# A nanobody at the surface of ribonuclease P protein component 2

The target was ribonuclease P protein component 2 from Archaeoglobales: MKRLPPSLRHRKRYIAFRIIGLRTSDRTSDQSENIKKVAHKLMENLISLFGEVGLTNSSVWIEYMENEYGIIRCSNESLDKVMIAFSLISEIDGVKVLPITLGVSGTIKRCKMKYLKGGVESANATDGL

The starting binder was a 125-residue nanobody: QVQLQESGGGLVQPGGSLRLSCAASGFTSSILSMGWFRQAPGKEREFVAASSLLVDLTNYADSVKGRFTISTDNAKNTVYLQMNSLNSGDTAVYYCAANTRGVGPSSSPDDYDYWGQGTQVTVSS

A model of the two together, with the target as the first chain:
């Protein structure tokens, strides 16, 4: 019998990521093409590992991408599966890439602040010894 | 301007068939999935069928399996719903939906970014 309240069972999770080696165009408005490419690889891996039912139950969404960075939304129940499937992306358009999970949060704002903007701003404040 | 335009709705007798079409236009992002939802008066919107545009994967509501077939024409950015063996329970407004960010052909309306205006399907004896 589940003991979690219904609101916790429907929680979304947000995975901050970087894909080292991901090609970005000079037209940053083409972030939609990288969303398509990452979604496609993620879909292929989810099907291969967990079957078609696993994919339709994952509620996976590429929320945001900029350059090599982005955020994946998924259900709380699918988090481990999605992180495994993401980690197995080894190439995009025949070019080797390295996917890195930066962190997981319950909101997009916390995800950006902790793992994307906040981390970068802190690094920039480091003296240049 | 992004638009989804449904067509093909109408009045049909029980046991009859209809084919719905939904043409997408104005998209600057690739569409990753397209689907159909329906809403009868006084009821909540319910999932009918969805298809991925990236791989050969479809998802059907149990109530329409074996009677309805979803298909796509990627060259025209168009999704179709072939509806056979129609009955009075299929009477509803049918909505086309699309997403540019979602992975897989979801049955949840929250996983779709774009919606059409709807087309009425009426099954009457």
């Amino acid at each position: 019998m589940k003991r979690l309240p219904p609101s916790l069972r429907h929680r979304k999770r947000y995975i901050a990521f970087r894909i080292i080696g991901l090609r970005t165009s000079d037209r940053t408005s083409d972030q939609s093409e990288n969303i398509k490419k990452v979604a496609h690889k993620l879909m292929e891996n989810l099907i291969s590992l967990f079957g078609e039912v696993g994919l339709t139950n994952s509620s996976v969404w590429i929320e945001y991408m900029e350059n090599e960075y982005g955020i994946i939304r998924c259900s709380n129940e699918s988090l481990d599966k999605v992180m495994i499937a993401f980690s197995l992306i080894s190439e995009i358009d025949g070019v080797k890439v390295l996917p890195i999970t930066l962190g997981v949060s319950g909101t997009i704002k916390r995800c950006k602040m902790k793992y994307l903007k906040g981390g970068v701003e802190s690094a920039n404040a480091t003296d240049g010894l | 301007q992004v638009q989804l335009q449904e067509s093909g709705g109408g009045l049909v007798q029980p046991g009859g068939s209809l084919r719905l079409s939904c043409a997408a236009s104005g998209f600057t992002s690739s569409i990753l999935s397209m689907g159909w939802f329906r809403q009868a008066p006084g009821k909540e919107r319910e999932f009918v069928a969805a298809s991925s545009l990236l791989v050969d994967l479809t998802n059907y509501a149990d109530s329409v399996k074996g009677r309805f077939t979803i298909s796509t024409d990627n060259a025209k950015n168009t999704v179709y719903l072939q509806m056979n063996s129609l009955n009075s329970g299929d009477t509803a407004v049918y909505y086309c939906a699309a997403n540019t960010r979602g992975v897989g052909p979801s049955s949840s309306p929250d996983d779709y970014d774009y919606w059409g205006q709807g087309t009425q399907v009426t099954v009457s004896s």

The site spanned target helices, bearing Lys36, His40, Met43 and Thr56, and neighboring strands, bearing Trp61, Ile62, Glu63 and Arg73. The nanobody's first two binding loops, CDR1 and CDR2, rested against the helices, while CDR3 ran alongside the Trp61 strand. Residues are numbered sequentially along each chain, not by an antibody scheme.

Every structure and binding outcome here was computed, not measured. Each candidate applied one or more swaps to the best design so far.

## CDR3 beside the target's Trp61

The first candidate, carrying Asp113 to Tyr, was predicted to bind less well than the starting design. Both side chains lay against the target's Trp61, so the ring found no new partner. Elsewhere, binder Pro105 met target Thr56, but binder Arg101 lost its salt bridge to target Glu63, which may have been the greater cost.

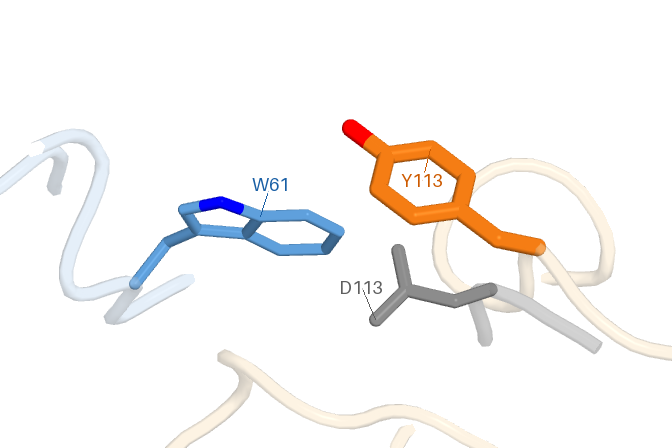
Asp113 to Tyr beside target Trp61, with the old side chain in gray, the new one in orange and the target's residues in blue. Here and below, any dashes link polar atoms that lie close in one sampled model; some don't hold up in repeat predictions, and the text doesn't count them.

Asp111 to Asn was an upgrade to predicted binding and was kept. The aspartate had touched the target's Trp61 and formed a salt bridge with its Arg73. Asparagine kept Trp61, hydrogen-bonded to Arg73, and added contact with target Ser59 and a hydrogen bond to the backbone of target Val60. An amide can donate hydrogen bonds as well as accept them, which probably suited this exposed backbone. Binder Asp110 also gained a salt bridge to target Lys12.

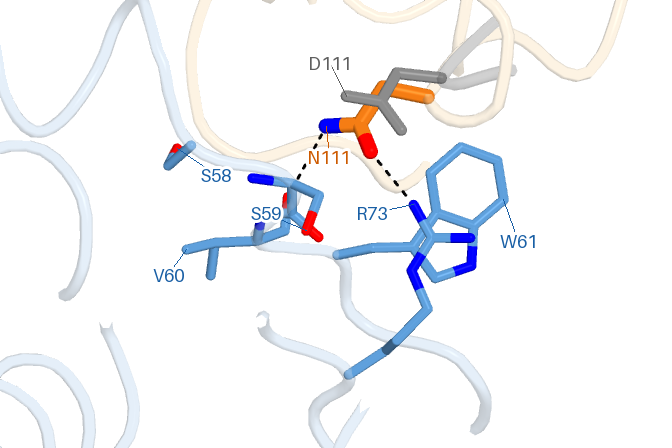
Asp111 to Asn among target Ser59, Val60, Trp61 and Arg73.

## The three loops across helices and strands

With Ser29 to Ile in CDR1, expected affinity fell. The serine had only grazed the target's Ser32, whereas isoleucine settled against it. A small polar partner may have offered little reward for a greasy side chain.

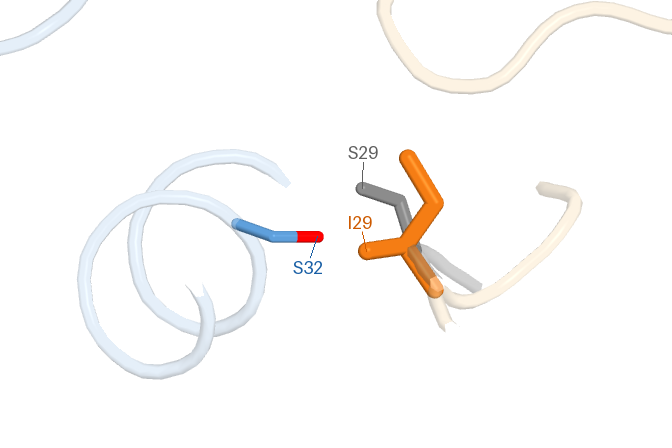
Ser29 to Ile next to target Ser32.

A candidate combining Asn59 to His, Arg101 to Tyr and Val103 to Tyr fell far behind the best design so far in the predictions. In CDR2, Asn59 had hydrogen-bonded to the backbone of target Thr56. In CDR3, Arg101 and Val103 had paired backbones with target Ile62 and Val60, with the valine tucked against target Ala39, Leu42 and Met43. Tyrosine may have been too large for that hollow, but the candidate could not be placed reliably, and no single swap could be blamed.

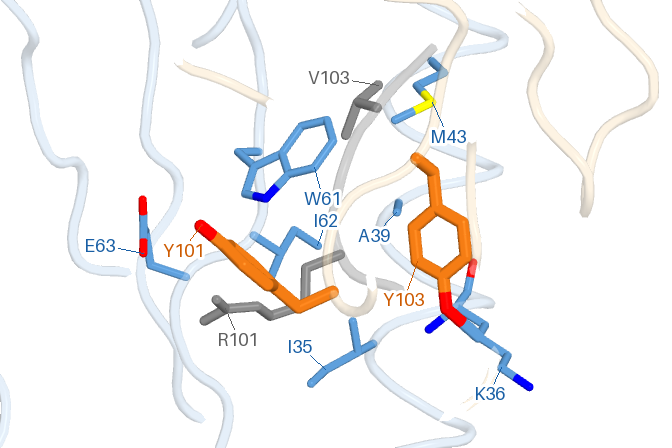
Val103 to Tyr and Arg101 to Tyr near target Ala39, Met43, Trp61 and Glu63.

Much weaker binding was computed for Ser52 to Gly in CDR2. The serine had just brushed the target's Met43, and glycine made no lasting contact. Binder Leu54 also lost its hold on target His40 and Met43. Glycine frees the backbone, so the serine may have been helping to keep the loop in shape.

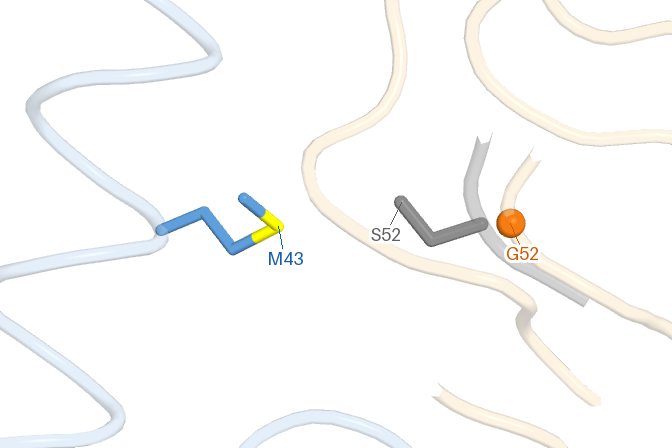
Ser52 to Gly near target Met43.

The binder carrying Thr28 to Asn, Thr100 to Val and Asp110 to Tyr was predicted to do far worse than the best design so far. The threonines, in CDR1 and CDR3, had skimmed target Ser32 and Ile35, respectively. Asp110 had supplied the salt bridge to target Lys12, which tyrosine cannot form. With no dependable model of the complex, however, the cause remained open.

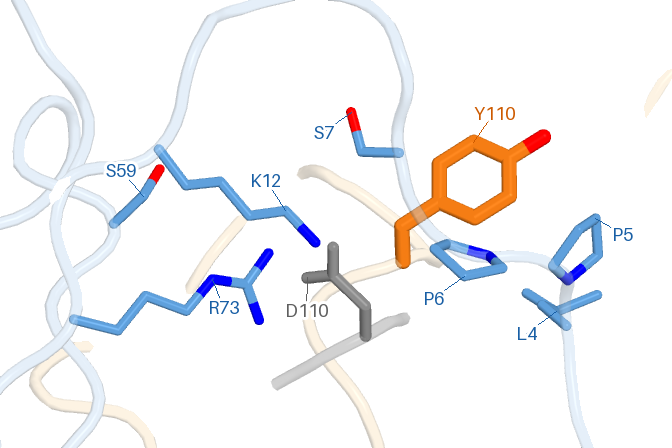
Asp110 to Tyr with target residues including Lys12, Ser59 and Arg73.

Together, Leu32 to Arg, Leu57 to Phe and Val103 to Tyr were a large downgrade to modelled binding, leaving the binder's position uncertain. Leu32 in CDR1 had leaned on target Lys36, and Leu57 in CDR2 on target Glu52, Leu55 and Thr56. Arginine could have repelled the lysine, and either ring could have crowded its site. Tyrosine at 103 was again a suspect, though it was never tested alone.

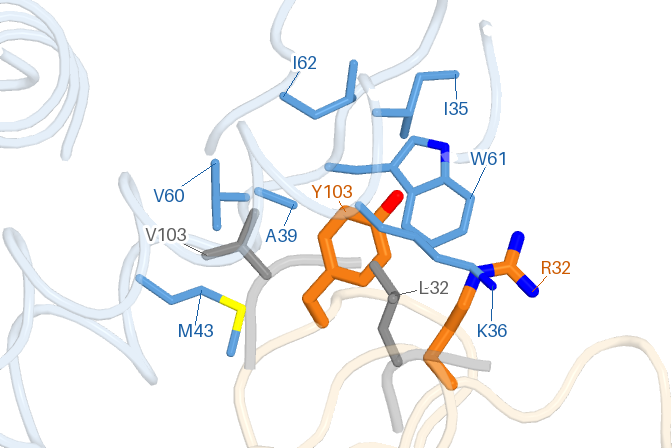
Val103 to Tyr and Leu32 to Arg near target Lys36, Ala39, Met43 and Val60.

With Arg101 to Leu alone, predicted affinity dropped sharply, and no convincing bound arrangement emerged. Arginine had lain along target Ile35 and Trp61 while hydrogen-bonding to the backbone of target Glu63. Leucine is shorter and has no polar tip, which suggested that hydrophobic contact was not enough here.

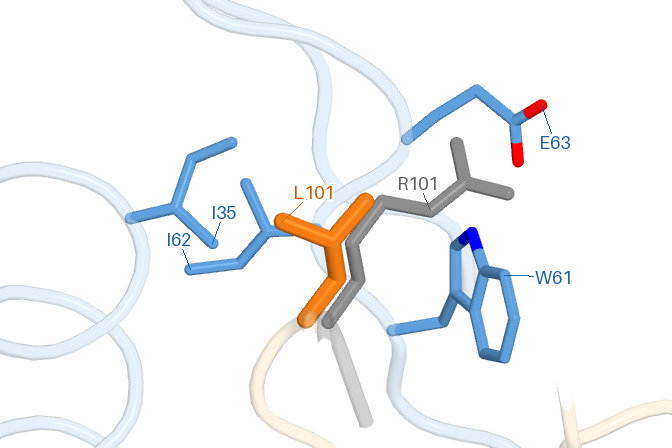
Arg101 to Leu, laid onto the earlier design's pose, beside target Ile35, Trp61, Ile62 and Glu63.

## Around the target's His40 and Ser58

A candidate with Val55 to Gln, Ser106 to Gln and Asp110 to Trp outperformed the best design so far in the predictions, and all three swaps were carried forward. In CDR2, Gln55 kept valine's contact with target Met43 and added a hydrogen bond to target His40. In CDR3, Ser106 had bonded to the backbone of target Ser58. The longer Gln106 bonded to Ser58 and to the backbones of target Leu55 and Ser59, while resting against target Thr56 and Ser59.

Trp110 kept a backbone hydrogen bond to target Arg73 but gave up the Lys12 salt bridge. Binder Asn111 traded its Arg73 bond for one to the Ser59 backbone, binder Pro105 reached Thr56, and binder Leu57 left Leu55. The glutamines' new hydrogen bonds were a plausible source of the gain, although no swap was isolated.

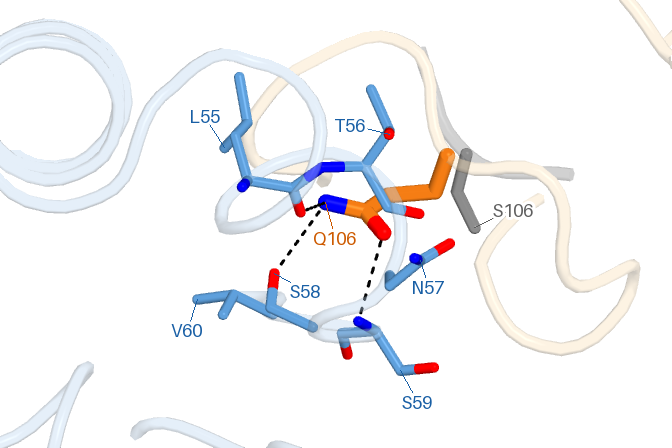
Ser106 to Gln against the target stretch from Leu55 to Val60.

Far weaker binding was computed for Ser107 to Asn, next door in CDR3. The serine had hardly touched target Thr56, and the candidate had no trustworthy placement, so the contacts did not explain the loss.

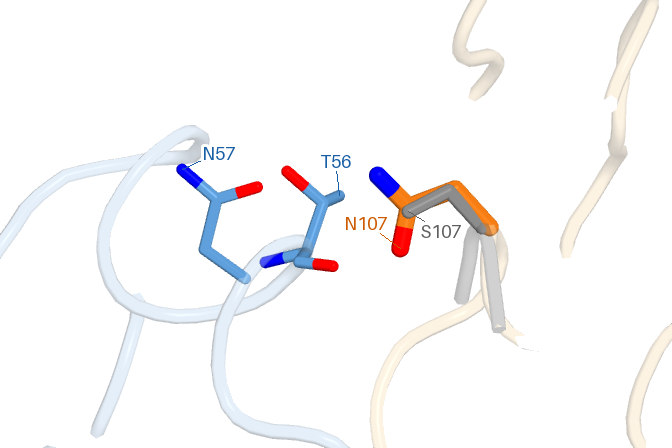
Ser107 to Asn, laid onto the earlier design's pose, near target Thr56 and Asn57.

## Along CDR2 and CDR3

Carrying Leu54 to Tyr, Asn59 to Ile and Arg101 to Ser, the binder was predicted to fall far short of the best design so far. Leu54 had nestled against target Lys36, His40 and Met43, and Asn59 against target Thr56. Arg101 had held target Glu63 in a salt bridge, which serine cannot make. That loss would fit the earlier leucine result, but the new complex was too uncertain to interpret, and any of the swaps could have contributed.

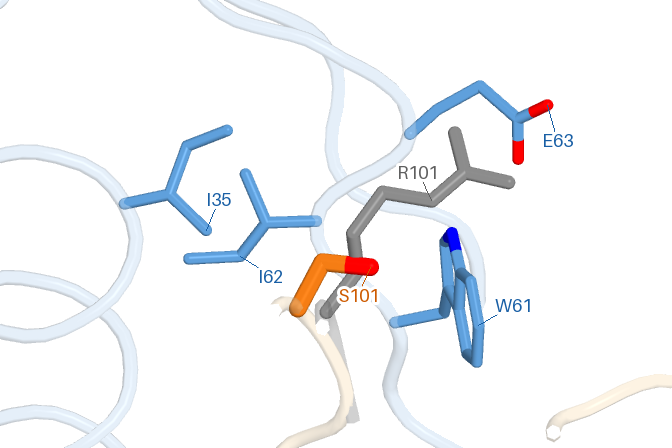
Arg101 to Ser beside target Ile35, Trp61, Ile62 and Glu63.

Asn99 to Phe, early in CDR3, was a steep downgrade to expected binding. Asparagine had made only glancing contact with target Trp61, and no clear binding mode emerged with phenylalanine. The bulky ring perhaps disturbed the loop.

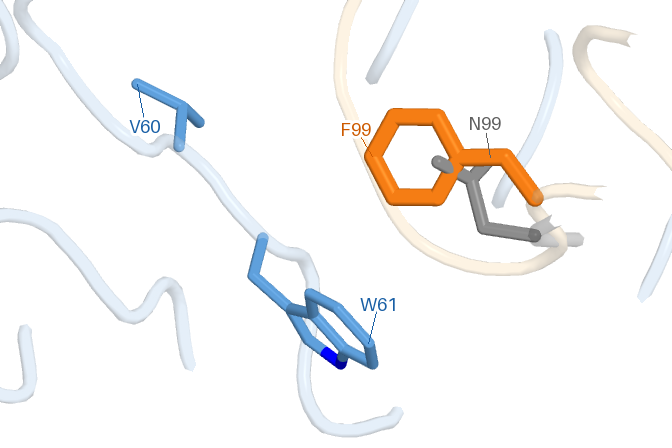
Asn99 to Phe near target Val60 and Trp61.

With Thr100 to Asp, modelled affinity decreased. Both residues scarcely reached target Ile35, and binder Val103 even gained contact with target Ile62. The contacts offered no explanation for the decline.

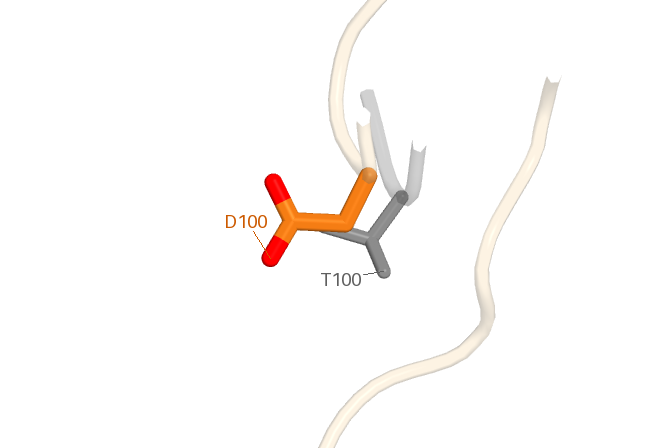
Thr100 to Asp, with no target residue close enough to be drawn.

The candidate with Ser108 to Ala in CDR3 was predicted to perform about like the best design so far, and serine was retained. Either residue made only faint contact with target Ser59, so the hydroxyl apparently contributed little.

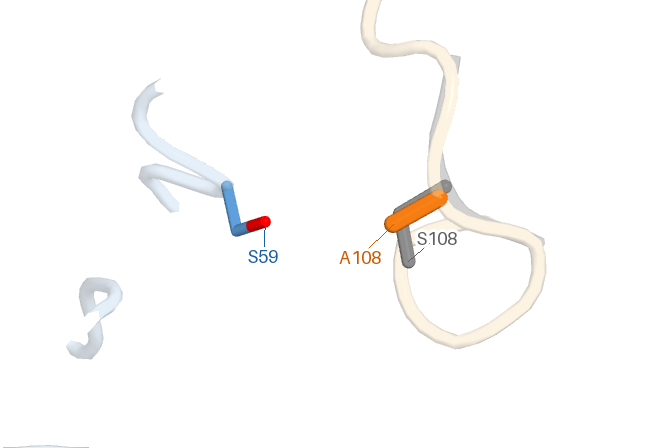
Ser108 to Ala near target Ser59.

For Ser52 to Ile, computed binding was much weaker, and the binder could not be positioned with confidence. Serine's marginal contact with target Met43 seemed too little to account for this. Since glycine had also fared badly, CDR2 may need a small polar side chain here to hold its shape.

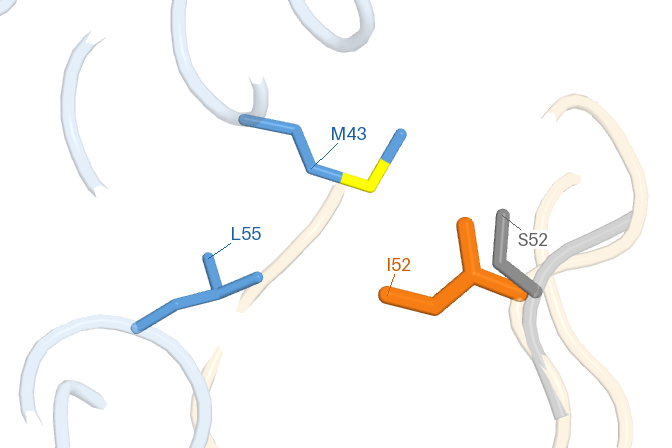
Ser52 to Ile, laid onto the earlier design's pose, near target Met43 and Leu55.

## The whole interface

The best design overall carried Val55 to Gln, Ser106 to Gln, Asp110 to Trp and Asp111 to Asn. It was predicted to bind far better than the starting nanobody, with a confidently modelled interface.

Its sequence was: QVQLQESGGGLVQPGGSLRLSCAASGFTSSILSMGWFRQAPGKEREFVAASSLLQDLTNYADSVKGRFTISTDNAKNTVYLQMNSLNSGDTAVYYCAANTRGVGPQSSPWNYDYWGQGTQVTVSS

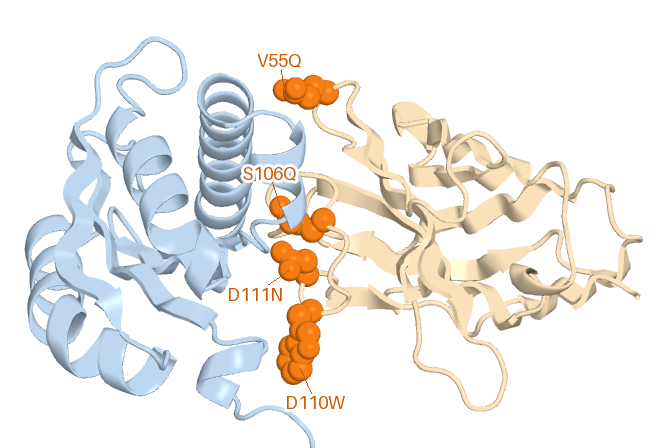
The final complex, with the target in pale blue, the binder in pale orange and the side chains that differ from the start as orange spheres.

The predictions favored a CDR3 that paired its backbone with the target's Val60 and Ile62. The binder's long, positive Arg101 reached target Glu63, and its compact, hydrophobic Val103 sat against target Ala39, Leu42 and Met43. Binder Leu32 and Leu54 covered the same helix, while Asp113 was preferred to tyrosine beside target Trp61.

Around that core, they favored amides able to hydrogen-bond to the target: asparagine at binder position 111 and, as part of a group with Trp110, glutamines at 55 and 106. They disfavored shortening Arg101, enlarging Ser29, Asn99 or Ser107, putting aspartate at 100, and replacing Ser52 with glycine or isoleucine, as well as both combinations with tyrosine at 103. Several of those binder positions hardly met the target, so light contact was no sign that a residue was free to change.